Scientist: The target is the lichenan-specific phosphotransferase enzyme IIB component: MAKALIICAAGMSSSLMAKKTTEYLQGQGQDITVEAIGATEGNKVIESAAFDLYLISPQTRMYFKQFADLGEKVGRPIVQIPPQAYVPIPTGVAALAKVVTDNL

The starting binder is a nanobody: QVQLVESGGGMVQPGGSLRLSCAASGFTISGFMMSWVRRAPGKGPEWVSTIMGDSGSTSYADSVKGRFTISRDNAKNTLYLQMNSLKPEDTALYYCATPDSGHHDGGFHWGQGTQVTVSS

Predicted complex (target, then binder):
């Protein structure tokens, strides 16, 4: 089972994208779970290396270099989510799922 | 209560222009990523454009690049979509939307939509 984590804007509100993407991936027979957390926890959660992949939401892209440097240090991929993949419509969910599978 | 109300749709001939508006209430749009999504007859929703809350950077679907312009007026708390060189395939119900990450309750919000019909 693989686990991906969305690092998103404050408010911890990205569970909808995480839920829909998890449902999409598991509906395709892939044992992958997507979760979400706020950017204020970003350094801590990446340093823990508890997830296989970290996804940086469009609204938190200013932290990408910082998180990517940390991901390199702990040996985990850090990737940006493009804006079209961060809209909870079927094509957005499929696009986010592809980002996940391409980088696991 | 977050509410989004779209307006400005109508019937136009191919090559025409329309400007859509999305009046927001219950939050201030200037800090949030805002998107336009459309649903053509018999099709699922399609992402059209996004404007970023922090920088005002914009992005567009390939099908509308060069013809559509997303913008906002923070004083009026209103999002806009300027649509030029309209084609029959642009016929759709157009929604403005605020993504999940923009709200504490974890919800995705869109309005009731405004109809754009492009026909000769």
């Amino acid at each position: 089972m693989a686990k991906a984590l969305i690092i998103c804007a404050a408010g911890m509100s990205s569970s909808l994208m995480a839920k829909k993407t998890t449902e999409y991936l598991q509906g395709q027979g892939q044992d992958i779970t997507v979760e979400a957390i706020g950017a204020t926890e970003g350094n801590k959660v990446i340093e823990s290396a508890a997830f296989d992949l970290y996804l940086i939401s469009p609204q938190t892209r200013m932290y990408f270099k910082q998180f990517a440097d940390l991901g390199e240090k702990v040996g985990r991929p850090i990737v940006q989510i493009p804006p079209q993949a961060y809209v909870p419509i079927p094509t957005g969910v499929a696009a986010l799922a592809k980002v996940v599978t391409d980088n696991l | 209560q977050v509410q989004l109300v779209e307006s400005g749709g109508g019937m136009v001939q191919p090559g025409g222009s329309l400007r859509l508006s999305c009046a927001a209430s219950g939050f201030t749009i200037s800090g949030f990523m805002m998107s336009w999504v459309r649903r053509a007859p018999g099709k699922g929703p399609e992402w059209v454009s996004t404007i970023m809350g922090d920088s005002g950077s914009t992005s567009y679907a390939d099908s509308v690049k060069g013809r559509f312009t997303i913008s906002r007026d923070n004083a009026k708390n209103t999002l806009y979509l300027q649509m030029n060189s309209l084609k029959p395939e642009d016929t759709a119900l157009y929604y403005c939307a605020t993504p999940d990450s923009g709200h504490h309750d974890g919800g995705f919000h869109w309005g009731q939509g405004t109809q754009v019909t492009v026909s000769s």

Where do they meet?

Colleague: Numbering each chain sequentially, the binder's CDR1 loop lies against target Pro58, Gln59 and Tyr86, while CDR2 engages Arg61. CDR3 reaches target Ser13, Val87 and Pro88, and the framework covers Ile89 and Pro90. These structures and all effects on binding are computed estimates, untested by experiment.

Scientist: Is the interaction likely to be reinforced by threonine in place of the binder's Asp54?

Colleague: No, likely undermined. This CDR2 aspartate forms a salt bridge with target Arg61. Neutral threonine cannot pair charges and finds no lasting contact, a loss that apparently outweighs new CDR3 contacts with target Ala10 and Ser13.

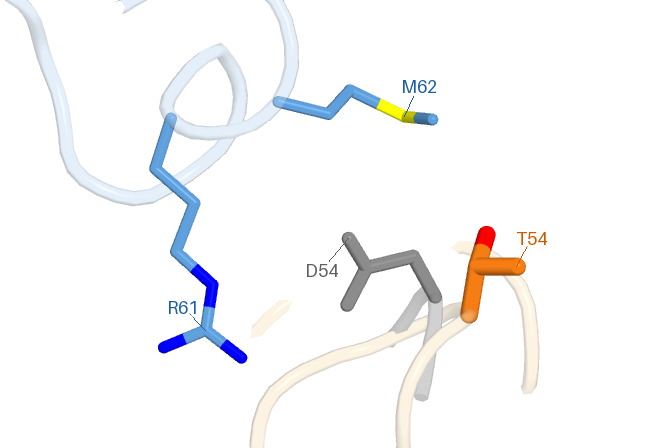
Threonine (orange) in place of Asp54 (gray), with target Arg61 and Met62 (blue). In every panel, a dashed line is a polar contact in that particular model; the text counts only contacts that most of the models share.

Scientist: How would isoleucine, tyrosine and valine in place of CDR3's Ser101, His103 and Phe108 change the interaction?

Colleague: They are predicted to weaken it. Ile101 only grazes the target, as serine does, and Tyr103 gains packing against target Met12. But where phenylalanine covers target Val87 and Pro88, the smaller valine reaches only Pro88. That may be the cost, though the mutations aren't separated.

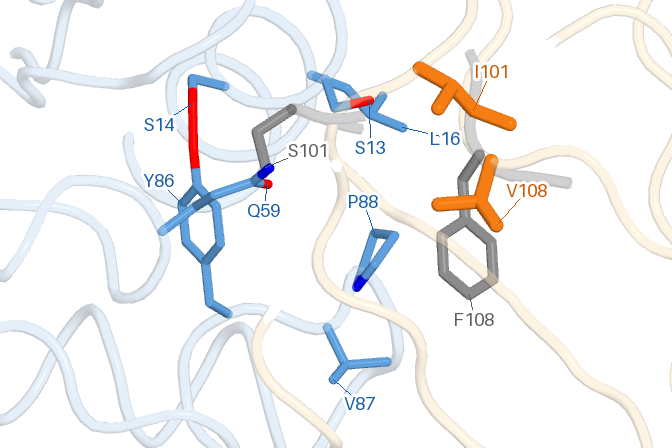
Valine and isoleucine in place of Phe108 and Ser101, with target Ser13, Val87 and Pro88.

Scientist: With phenylalanine, glutamine and serine in place of Asp100, Ser101 and Gly106, does the variant retain less predicted affinity than the running best?

Colleague: No, it is expected to retain about the same. Position 100 loses its backbone hydrogen bond to target Ser13, but Gln101 bonds to that residue's backbone and rests against it and Met12, perhaps compensating. Position 106 skims target Leu16 either way.

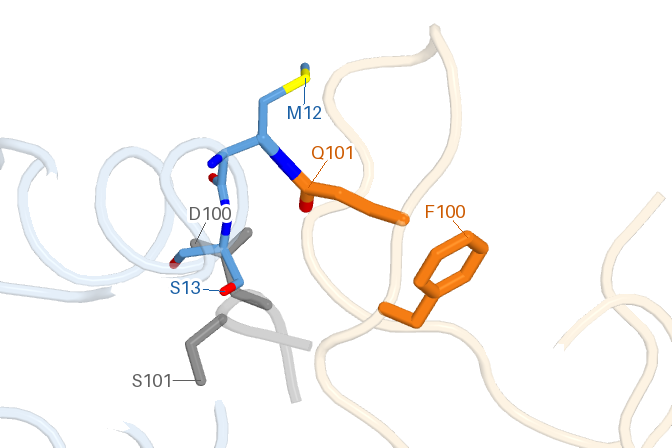
Glutamine and phenylalanine in place of Ser101 and Asp100, with target Met12 and Ser13 and the old binder overlaid on the new pose.

Scientist: Aspartate in place of Met52: keep or toss, binding-wise?

Colleague: Toss; predicted binding worsens. This CDR2 methionine lies across target Pro58, Gln59 and Arg61, whereas aspartate merely brushes Pro58. Despite the nearby positive charge, the position seems to need nonpolar reach.

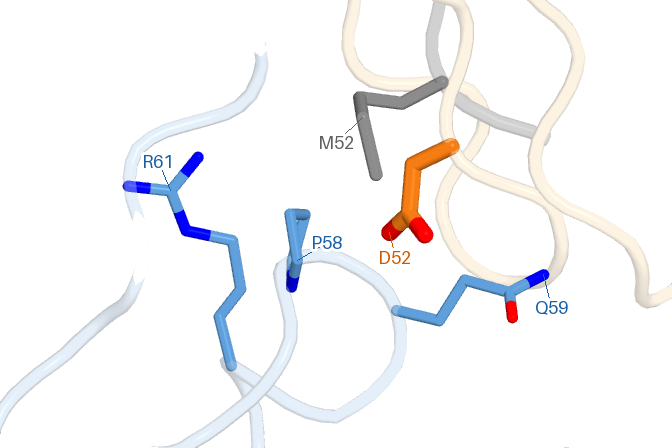
Aspartate in place of Met52, with target Pro58, Gln59 and Arg61.

Scientist: Rate proline in place of Asp54 as positive, negative, or null for predicted affinity.

Colleague: Negative, most likely. The salt bridge to target Arg61 disappears again, although binder Met33 gains a backbone hydrogen bond to target Gln59. Two dissimilar neutral replacements now suggest the charge matters.

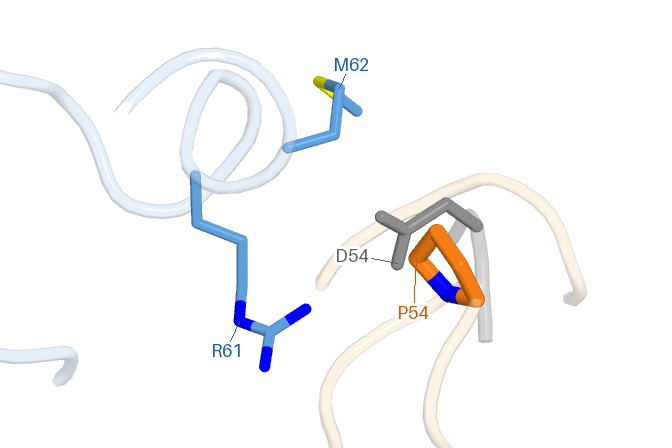
Proline in place of Asp54, with target Arg61 and Met62.

Scientist: Is the variant with isoleucine in place of Met33 predicted to bind more weakly than the running best, or more strongly?

Colleague: Probably neither; roughly equal. Also nonpolar, isoleucine preserves CDR1's packing against target Pro58 and Gln59. It loses target Tyr86, perhaps offset by gains that include backbone hydrogen bonds to Gln59.

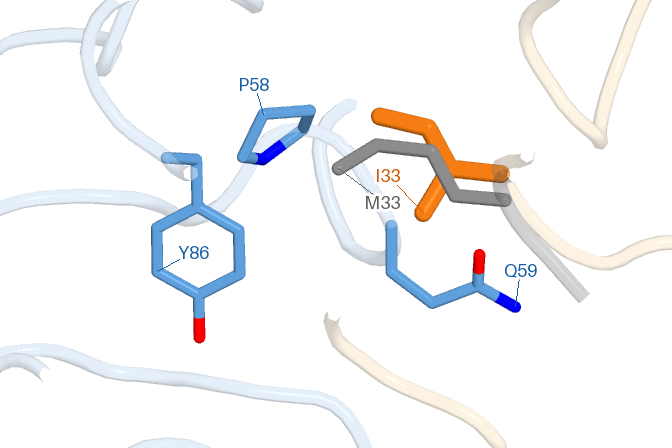
Isoleucine in place of Met33, with target Pro58, Gln59 and Tyr86.

Scientist: Is the interaction likely to be reinforced by tyrosine in place of Gly31?

Colleague: No, likely undermined, so the start remains the running best. This CDR1 glycine has no stable contact, and tyrosine hardly reaches target Gln59. The contacts don't explain the decline; the loop may need glycine's backbone freedom.

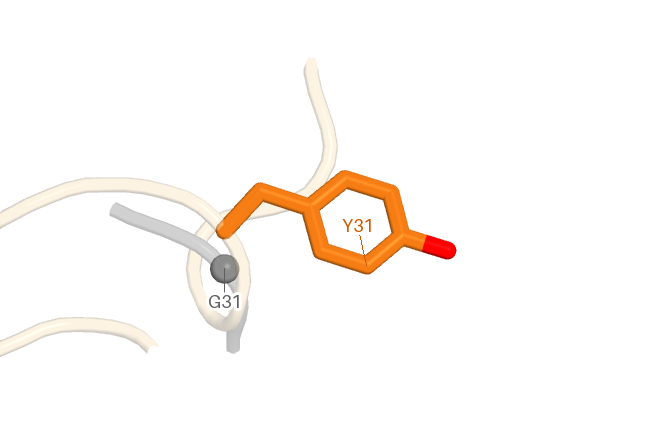
Tyrosine in place of Gly31, with no target residue close enough to draw.

Scientist: How would aspartate in place of Phe32 change the interaction?

Colleague: It is predicted to strengthen it, and this variant becomes the running best. Neither residue holds a target contact, so the effect may be indirect. Binder Phe108 gains packing against target Ser13, Met17 and Tyr86, while binder Met33 lets go of Tyr86.

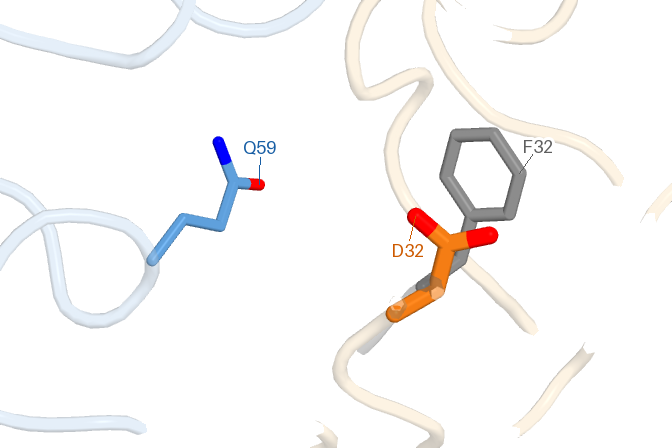
Aspartate in place of Phe32, with target Gln59.

Scientist: With aspartate, serine and glycine in place of Met52, Asp54 and Pro99, is the variant expected to retain less affinity?

Colleague: Yes, far less, by prediction. Met52's packing and Asp54's salt bridge to target Arg61 give way to glancing contacts. In CDR3, glycine loses proline's hold on target Gln59 and Tyr86. Several supports vanish together, so none can take the blame alone.

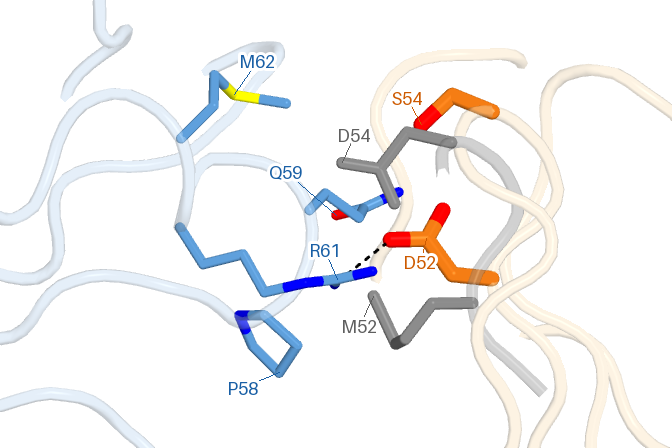
Aspartate and serine in place of Met52 and Asp54, with target Pro58, Gln59 and Arg61.

Scientist: Tyrosine in place of Met33: keep or toss?

Colleague: Toss; modelled binding worsens greatly. Tyrosine keeps target Pro58 and Gln59, adds Tyr86 and hydrogen-bonds to the backbone of Pro83. Yet binder Pro99 and Phe108 both lose target Tyr86. The rigid ring may make its contacts at its neighbours' expense.

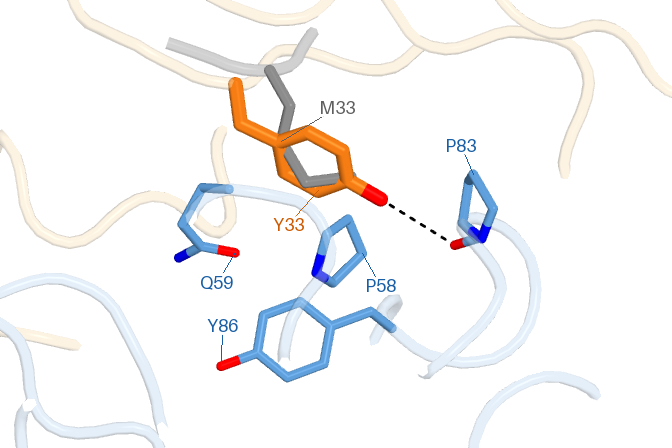
Tyrosine in place of Met33, with target Pro58, Gln59, Pro83 and Tyr86.

Scientist: Rate threonine in place of Asp100 as positive, negative, or null.

Colleague: Null, most likely. Aspartate sits against target Gly11 and hydrogen-bonds to the backbone of Met12 and Ser13; threonine only skims that stretch. Those bonds may bring little net benefit, since polar groups must shed water to form them.

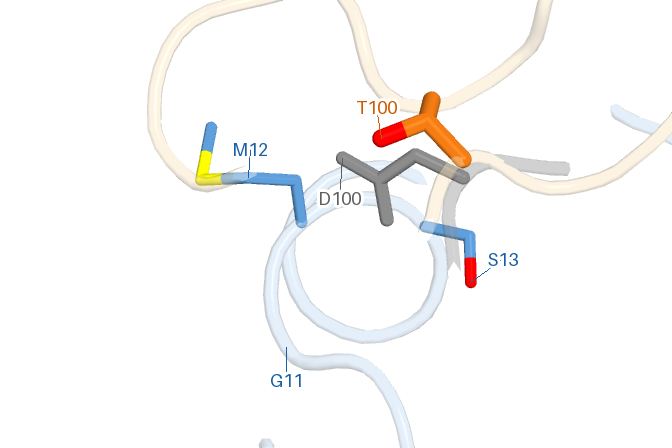
Threonine in place of Asp100, with target Gly11, Met12 and Ser13.

Scientist: Would aspartate, serine and threonine in place of Ser55, Asp100 and Ser101 make predicted binding weaker or stronger?

Colleague: Stronger, most likely, and all three carry forward. In CDR2, Asp55 turns a hydrogen bond with target Arg61 into a second salt bridge. Ser100 gives up aspartate's hydrogen bonds and, like Thr101, touches the target lightly, while binder Met33 regains target Tyr86. The added charge pair is a plausible cause, but no variant isolates it.

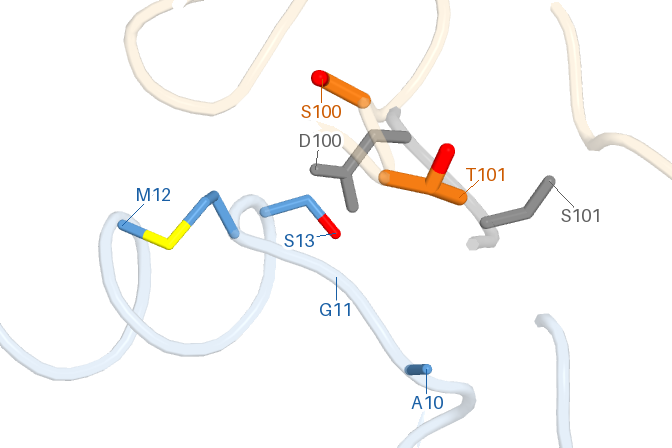
Serine and threonine in place of Asp100 and Ser101, with target Ala10 through Ser13.

Scientist: Is the interaction likely to be reinforced by phenylalanine in place of Asp32?

Colleague: Yes, likely reinforced, giving a new running best. Aspartate has no steady contact and phenylalanine just grazes target Gln59. However, binder Met33 gains a backbone hydrogen bond to Gln59, and binder Asp54 and Trp110 settle against target Arg61 and Val87, respectively. The opposite swap is favored before the three preceding mutations, so this position's preference may depend on context.

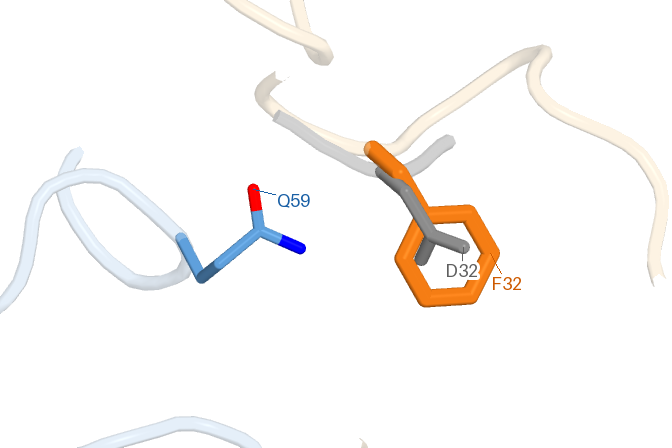
Phenylalanine in place of Asp32, with target Gln59.

Scientist: How would isoleucine in place of Phe32 change the interaction?

Colleague: It likely wouldn't, and phenylalanine stays. The light touch on target Gln59 goes, as does binder Met33's hydrogen bond to it, suggesting neither is essential.

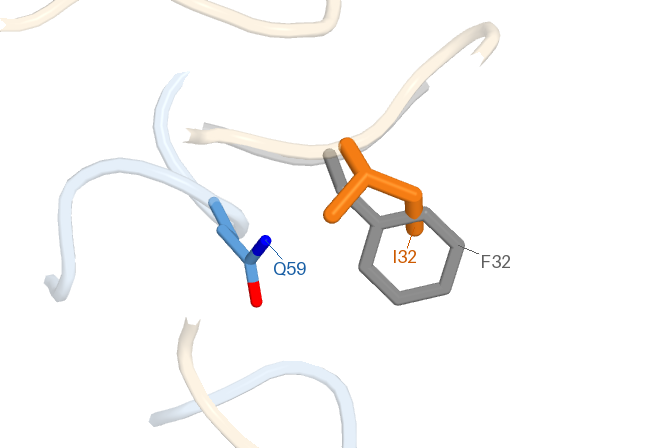
Isoleucine in place of Phe32, with target Gln59.

Scientist: With tyrosine, isoleucine and methionine in place of Met33, Thr101 and Phe108, does the variant retain less modelled affinity?

Colleague: Yes, it is computed to retain far less. Phe108 spans target Ser13, Leu16, Met17 and Tyr86 through Pro88; methionine keeps only Val87 and Pro88. Ile101 loses threonine's faint contacts, and Tyr33 trades packing on target Pro83 and Tyr86 for a hydrogen bond to Tyr86's backbone. Earlier variants cast suspicion on positions 33 and 108, but their shares are unknown.

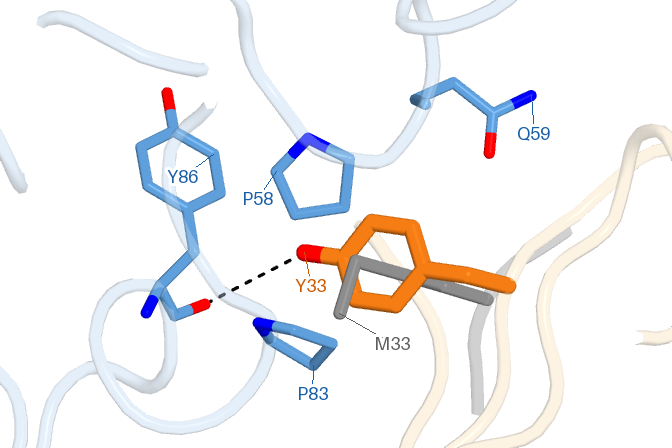
Tyrosine in place of Met33, with target Pro58, Gln59, Pro83 and Tyr86.

Scientist: Tryptophan in place of Ser57: keep or toss?

Colleague: Toss; expected binding falls sharply. This CDR2 serine hydrogen-bonds to target Arg61. Tryptophan instead leans on Arg61 and Pro83, while binder Asp54 loses its packing on that arginine and binder Val37 loses target Ile89. The bulk may disturb how the nanobody sits.

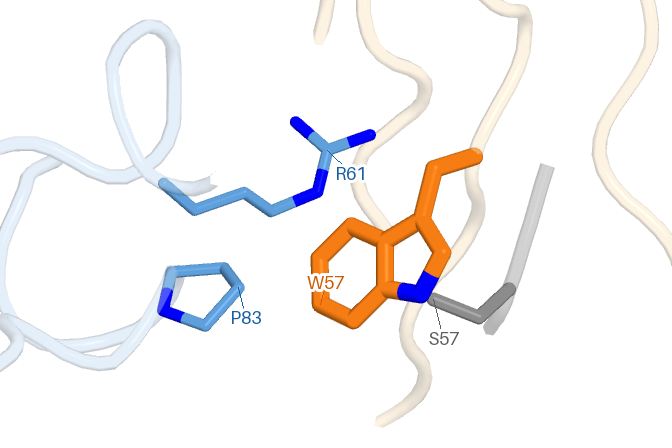
Tryptophan in place of Ser57, with target Arg61 and Pro83.

Scientist: Which design is best overall?

Colleague: The one with Asp55, Ser100 and Thr101, and Phe32 restored. Its interface is confidently modelled, and its predicted binding is far better than the start's: QVQLVESGGGMVQPGGSLRLSCAASGFTISGFMMSWVRRAPGKGPEWVSTIMGDDGSTSYADSVKGRFTISRDNAKNTLYLQMNSLKPEDTALYYCATPSTGHHDGGFHWGQGTQVTVSS

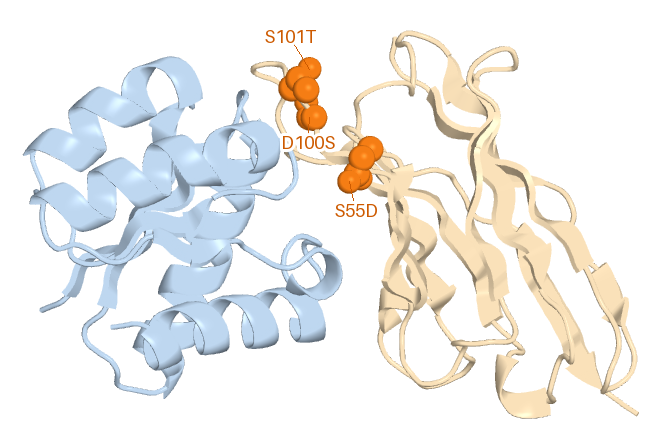
The final complex, with the target pale blue, the binder pale orange and side chains that differ from the start as orange spheres.

Scientist: What does this target want from a binder?

Colleague: The predictions favor surrounding target Arg61 with aspartates at binder positions 54 and 55 and a small hydrogen-bonding serine at 57. Beside them, they favor nonpolar packing: methionine at 52 and methionine or isoleucine at 33, against target Pro58. The best design also keeps Pro99 on target Tyr86, Phe108 bridging the target's Ser13 helix and Val87 loop, and framework Val37, Pro45 and Trp110 around target Ile89.

Binder positions 32 and 100 are more tolerant. The predictions discourage neutralizing Asp54, putting aspartate at 52, or placing large aromatics at 31, 33 or 57. Replacing Phe108 also looks risky, though that evidence comes only from combined mutations.